# Designing a minibinder for an archaeal DUF1699 protein

The target, a DUF1699 family protein from Archaea: MKIIKFTNKEKVIKEIEKGVEDEVVYLSIRPSIDVIVALLENDPNIRIILCPPSLYNLTSTRVKNALKKVGISLEKGSHKVGRPVKYNKRDIEEILKLYNSGIPVSKIANELGIPRRTIYYYLNKVKNNEL

The starting design, a 76-residue minibinder: QEDEEDEEELRRKLREAFREMRRIMKKLPRKERRHMRKVMRRIMAGAGDDDTLDIIIGILKLLARRLEKRIRRMNQ

Predicted complex (target, then binder):
Amino acid sequence: MKIIKFTNKEKVIKEIEKGVEDEVVYLSIRPSIDVIVALLENDPNIRIILCPPSLYNLTSTRVKNALKKVGISLEKGSHKVGRPVKYNKRDIEEILKLYNSGIPVSKIANELGIPRRTIYYYLNKVKNNEL
Amino acid sequence: QEDEEDEEELRRKLREAFREMRRIMKKLPRKERRHMRKVMRRIMAGAGDDDTLDIIIGILKLLARRLEKRIRRMNQ
Repeated sequence: MKIIKFTNKEKVIKEIEKGVEDEVVYLSIRPSIDVIVALLENDPNIRIILCPPSLYNLTSTRVKNALKKVGISLEKGSHKVGRPVKYNKRDIEEILKLYNSGIPVSKIANELGIPRRTIYYYLNKVKNNEL
Repeated sequence: QEDEEDEEELRRKLREAFREMRRIMKKLPRKERRHMRKVMRRIMAGAGDDDTLDIIIGILKLLARRLEKRIRRMNQ
């Protein structure tokens, strides 16, 4: 993941212009047309723009749809990826392994010590390609 | 920009922007051209939803302008 914390659009674009290879880029500003274009030009692997929830909510549905049309998903998140808030990637992968093996969610919850609600939450996120 | 007459104008501008991108892509090195081809295919596949046409046109025109500037630098 590439993390760009500048709040100045020109500095964000200059950082992107150095070259990015990451599929996921974290931004602290809303993705304007200038920023989107810089990513499309300079990151051949771009798939996901990750941003704070407040900026995600400020970004119009029209912009989110336009991003999808150019192959970019705008998603809510934190640049502090890897710090466990509740459950990490390893836990999510184990949930998927057990679920795909045909084990009922109630048994997965008991075996891993994870609430059923949380397991359904991550299963839905995987189903919707949000992870 | 505020009426339905502008939708047909936006579609004409979109076709023009695609033509310009195709012209520029012929001049790109292989890796950049392959990447841009993927981008263009995604835009074409999503063209059925019209409430984003002005945004997509803006993206295409600015992208074309940046790529043409890059090509001119490579040909120095």

The mostly helical site on the target includes nonpolar I33, V37, L40, A66 and V70, acidic E17 and E41, and basic R62 and K69. The binder meets it with helices 2 and 3 and the loop between them.

All structures and binding effects here, however believable, are computed rather than measured. Each mutant is built from, and compared with, the best design so far. Residues belong to the binder unless marked as the target's.

## D54->H and R70->P

What do D54->H and R70->P do in helix 3? The mutant is expected to be a much weaker binder. Salt bridges from D54 to target R62 and from R70 to target E41 both disappear. Proline also disrupts helices, so the cost may go beyond lost charges.

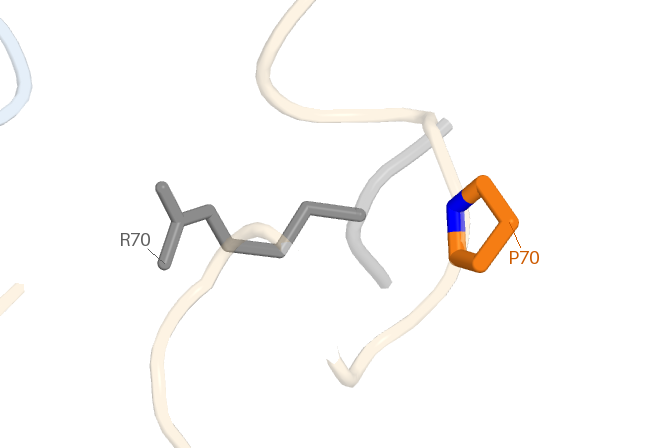
R70->P with the old binder overlaid on the new pose, old side chain gray and new orange; target residues, blue in close-ups, are too distant to appear. In every panel, a dashed line is a polar contact in that particular model; some don't hold up in repeat predictions, and the text doesn't count them.

## I55->L and I59->K

How do I55->L and I59->K fare in helix 3? Binding is predicted to stay about the same. I55 loses target R62, V63 and A66, and position 59 loses target V37 and V70. Lysine suits that nonpolar surface poorly, but the binder adopts a different pose, which may compensate.

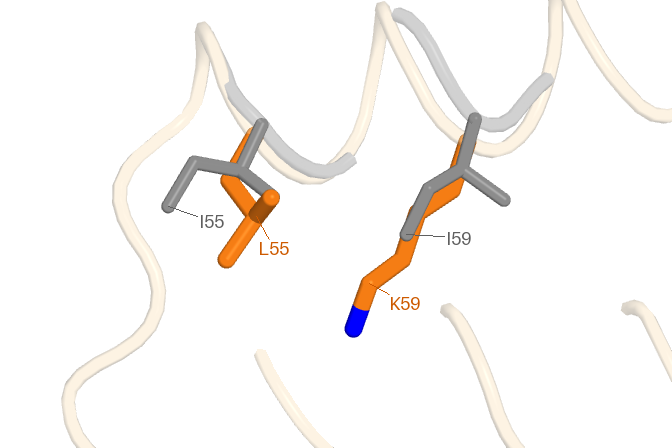
I59->K and I55->L, with the old binder overlaid on the new pose and no target residue in range.

## L62->G and R66->H

What if helix 3 takes L62->G and R66->H? We expect a comparable binder. Glycine gives up leucine's packing against target I33, D34 and V37, while histidine touches V37 but lacks arginine's salt bridges to target E17 and E41. The contacts do not explain why these losses are tolerated.

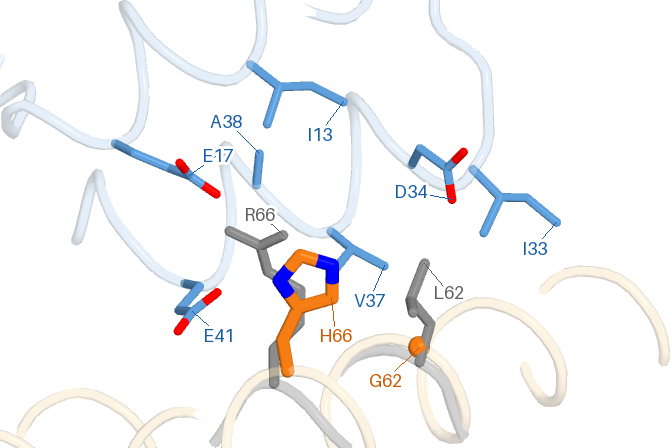
R66->H and L62->G near target E17, I33, V37 and E41.

## V39->I and R70->Q

Do V39->I in helix 2 and R70->Q matter? Predicted strength hardly moves. The larger isoleucine keeps target L40 and also reaches target V70, while glutamine only grazes target E41. Either these changes offset each other or neither counts for much.

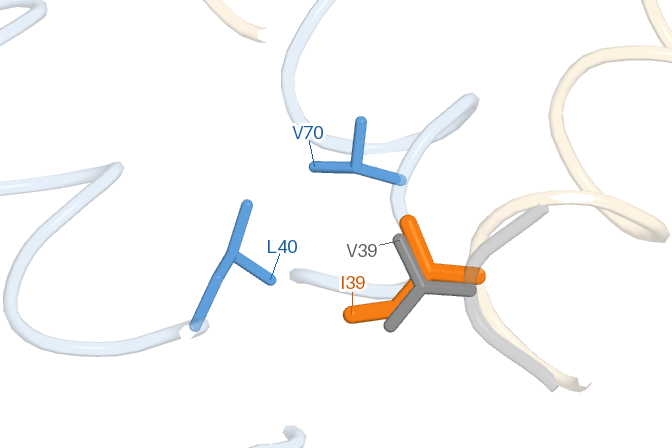
V39->I beside target L40 and V70.

## D51->E and R66->Q

What follows from D51->E in the loop and R66->Q? The mutant is expected to be an equally good binder, or nearly so. Position 51 keeps its hydrogen bond to target R62, which uses the binder's backbone. Glutamine forfeits both of R66's salt bridges, again suggesting they are dispensable.

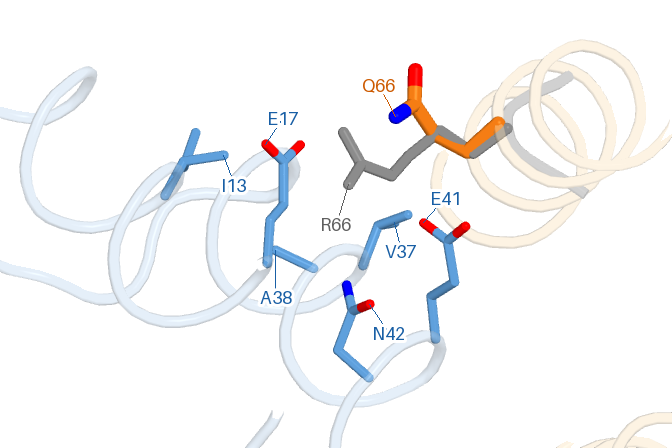
R66->Q near target E17, V37 and E41.

## G58->T and R70->D

How does helix 3 respond to G58->T and R70->D? No real change in binding is expected. Threonine adds packing against target I33, while aspartate puts a like charge near target E41. Since even charge reversal is tolerated here, the earlier loss with proline probably reflects helix distortion or the accompanying D54->H.

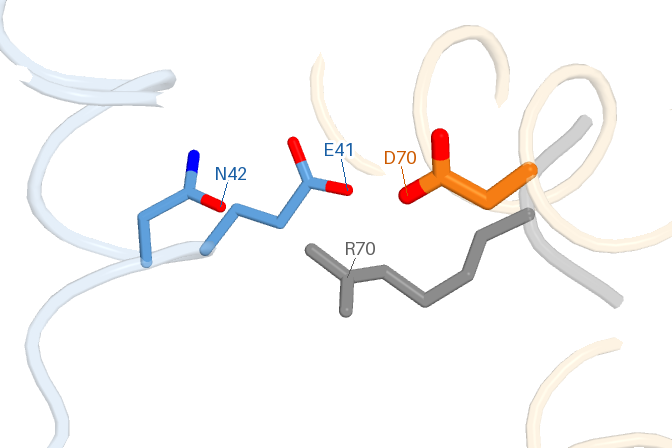
R70->D beside target E41 and N42.

## R42->F and I56->V

What about R42->F in helix 2 with I56->V in helix 3? This should be a binder of similar strength. Phenylalanine lies against target V70 and G71 as arginine does, so a ring can apparently supply that packing. The shorter valine keeps target K69 but loses target A66.

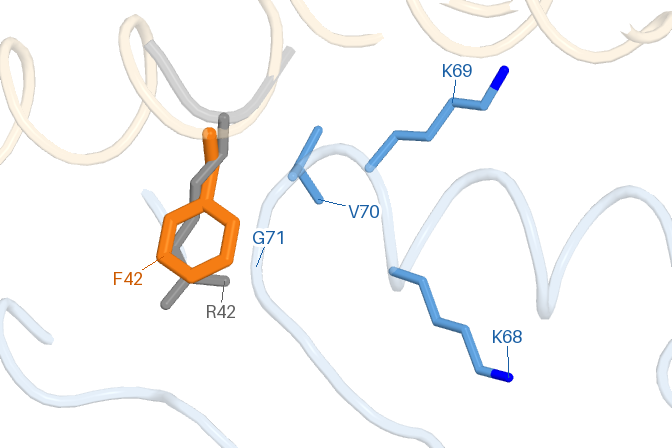
R42->F near target K69, V70 and G71.

## M36->I and I59->M

What comes of M36->I in helix 2 and I59->M? The mutant is expected to be a stronger binder and becomes the best design so far. Flexible methionine keeps target V37 and trades target V70 for I33, while position 36 only skims the target before and after.

Elsewhere, a few packing contacts go, but R42 gains hydrogen bonds to the backbone of target I46 and V70, and H35 to that of target E41. The pair may reseat helix 2, though neither mutation can be credited alone.

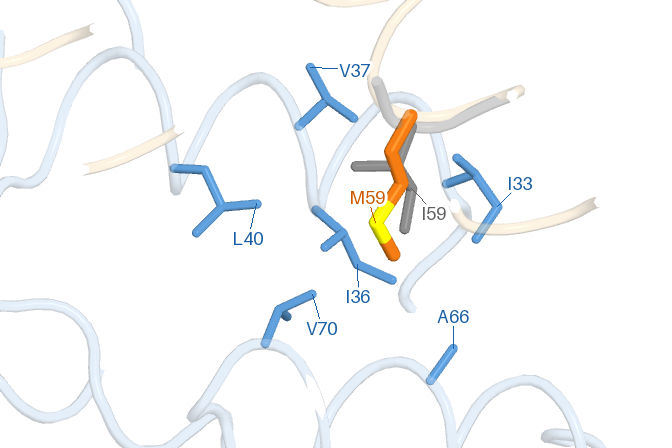
I59->M among target I33, V37, L40 and V70.

## R42->Y and L62->F

How do two aromatic rings, R42->Y and L62->F, perform? We expect a weaker binder. Phenylalanine keeps target I33 and V37 and adds D34. Tyrosine rests against target V70 but lacks arginine's hydrogen bonds to the backbone of target I46, V70 and G71. Those bonds are absent from the starting design, which may explain why a ring at 42 is tolerated there.

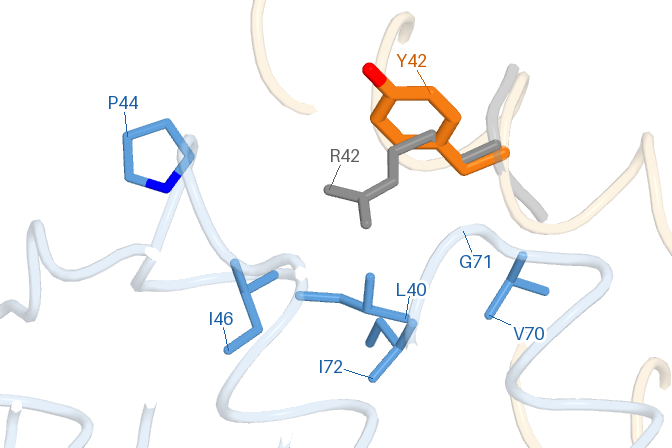
R42->Y near target I46, V70 and G71.

## V39->M and D50->Y

What happens with V39->M and the loop mutation D50->Y? A weaker binder is the prediction. Methionine touches target L40 as valine does, and position 50 has no lasting target contact in either form. The contacts leave this drop unexplained.

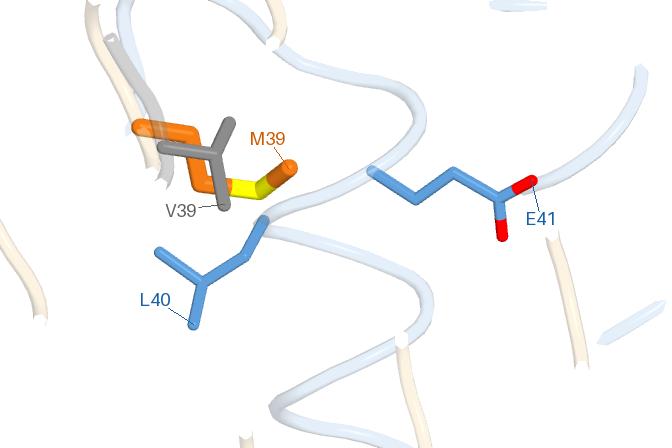
V39->M beside target L40 and E41.

## I36->V and R42->E

Where do I36->V and R42->E take helix 2? This is expected to be a far weaker binder. No reliable placement on the target emerges, so its contacts are unknown. Glutamate cannot donate arginine's hydrogen bonds to backbone carbonyls, a plausible cause, though the smaller valine may contribute.

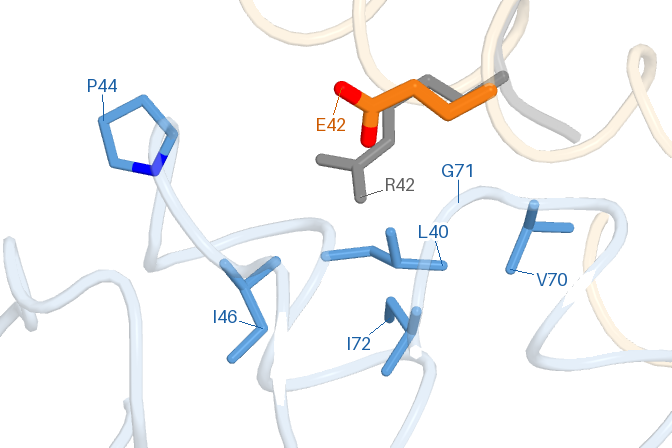
R42->E overlaid on the earlier design's pose, near target I46, V70 and G71.

## H35->R and T52->S

Do H35->R in helix 2 and T52->S in the loop make a difference? Expected binding is essentially unchanged. Arginine keeps histidine's hydrogen bond to the backbone of target E41 but loses target L40 and P44. Serine, a methyl group smaller than threonine, only brushes target R62 and A66.

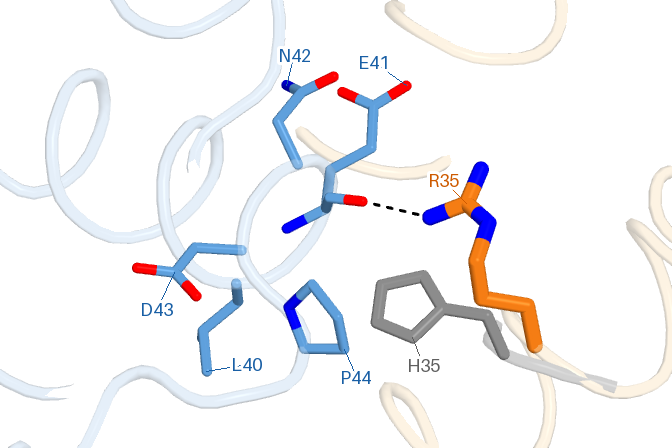
H35->R near target L40, E41 and P44.

## M21->A and T52->I

What is the effect of M21->A in helix 1 with T52->I? A stronger binder is expected, and this becomes the best design so far. Where threonine meets only target A66, isoleucine also reaches target R62 and K69, whose long carbon chains suit a nonpolar neighbor. That is the likely benefit, although position 21, with no stable target contact, could act through the fold.

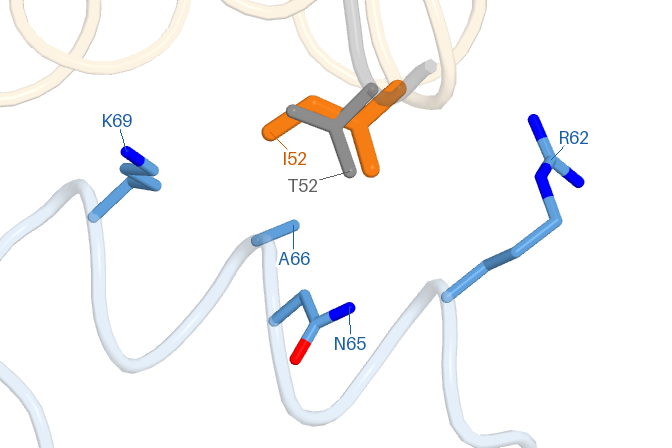
T52->I among target R62, N65, A66 and K69.

## E9->R and A45->R

What do two arginines, E9->R in helix 1 and A45->R in helix 2, bring? The prediction is a binder of much the same strength. Position 9 stays off the interface, and position 45 only grazes target K69 either way, so the added charge finds no partner.

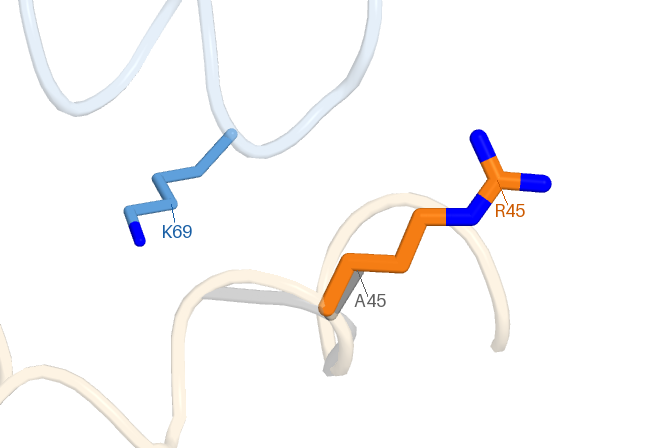
A45->R beside target K69.

## D3->T and E7->V

How about D3->T and E7->V in helix 1? Binding should be about level. Neither position holds a target contact before or after, so these acidic side chains seem to contribute little to recognition.

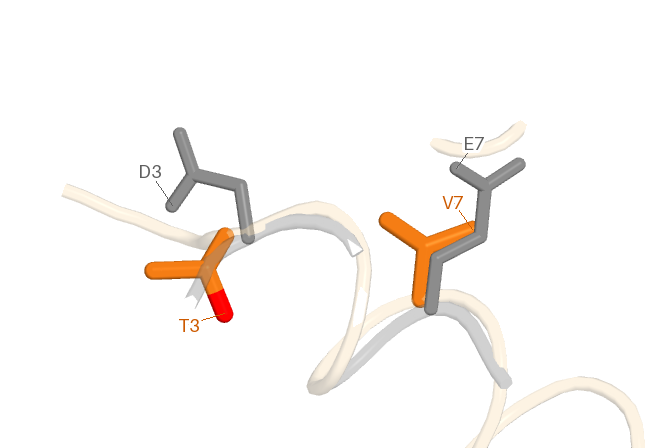
D3->T and E7->V, with no target residue close enough to draw.

## V39->A and R42->H

What results from V39->A and R42->H? We expect a much weaker binder. The pose shifts, alanine loses target L40, and histidine gives up both L40 and the hydrogen bonds to the backbone of target I46 and V70. H35, I52 and R66 lose contacts too. The shorter side chains probably leave helix 2 poorly anchored.

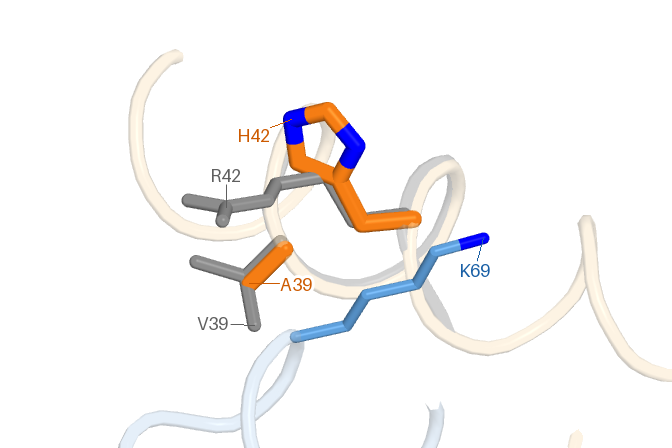
R42->H and V39->A near target K69, with the old binder overlaid on the new pose.

## E16->R and G46->A

What changes with E16->R in helix 1 and G46->A in helix 2? The mutant is expected to be neither a stronger nor a weaker binder. Position 16 remains off the interface. Alanine's methyl group meets target K69, and D49 gains a salt bridge to that lysine, but R42 loses target L40, perhaps canceling the gains.

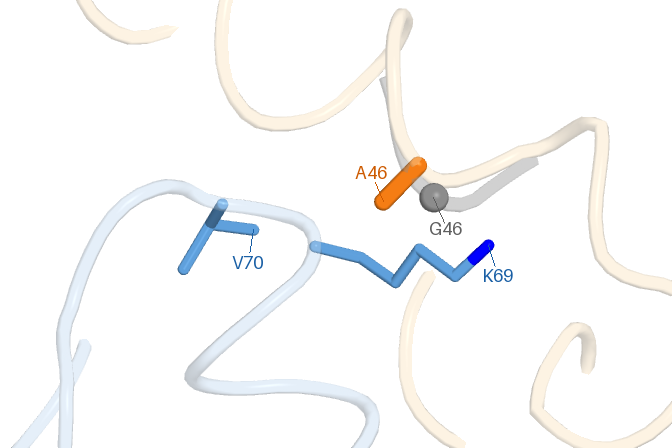
G46->A beside target K69 and V70.

## What this target wants

The best design overall carries M21->A, M36->I, T52->I and I59->M, and is expected to be a stronger binder than the start: QEDEEDEEELRRKLREAFREARRIMKKLPRKERRHIRKVMRRIMAGAGDDDILDIIIGMLKLLARRLEKRIRRMNQ

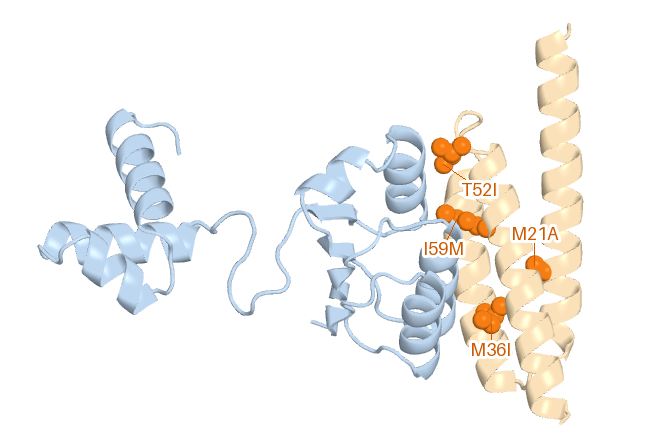
The final complex, target pale blue and binder pale orange, with side chains that differ from the start as orange spheres.

On helix 2, the predictions favor arginine at 42, hydrogen bonding to the backbone of target I46 and V70. Once those bonds form, every mutant replacing it is predicted to be weaker, though each carries a second mutation. Position 39 suits valine or isoleucine against target L40, and position 35 a hydrogen-bond donor for the backbone of target E41.

In the loop and helix 3, the predictions favor nonpolar side chains: isoleucine at 52 against target R62, A66 and K69, and methionine at 59 against target V37. I55, L62 and L63 extend this packing, and D54 pairs with target R62. The salt bridges of R66 and R70 appear replaceable, as do the helix 1 charges tested.

The predictions argue against proline in helix 3, an acid at 42, and shortening 39 and 42 together.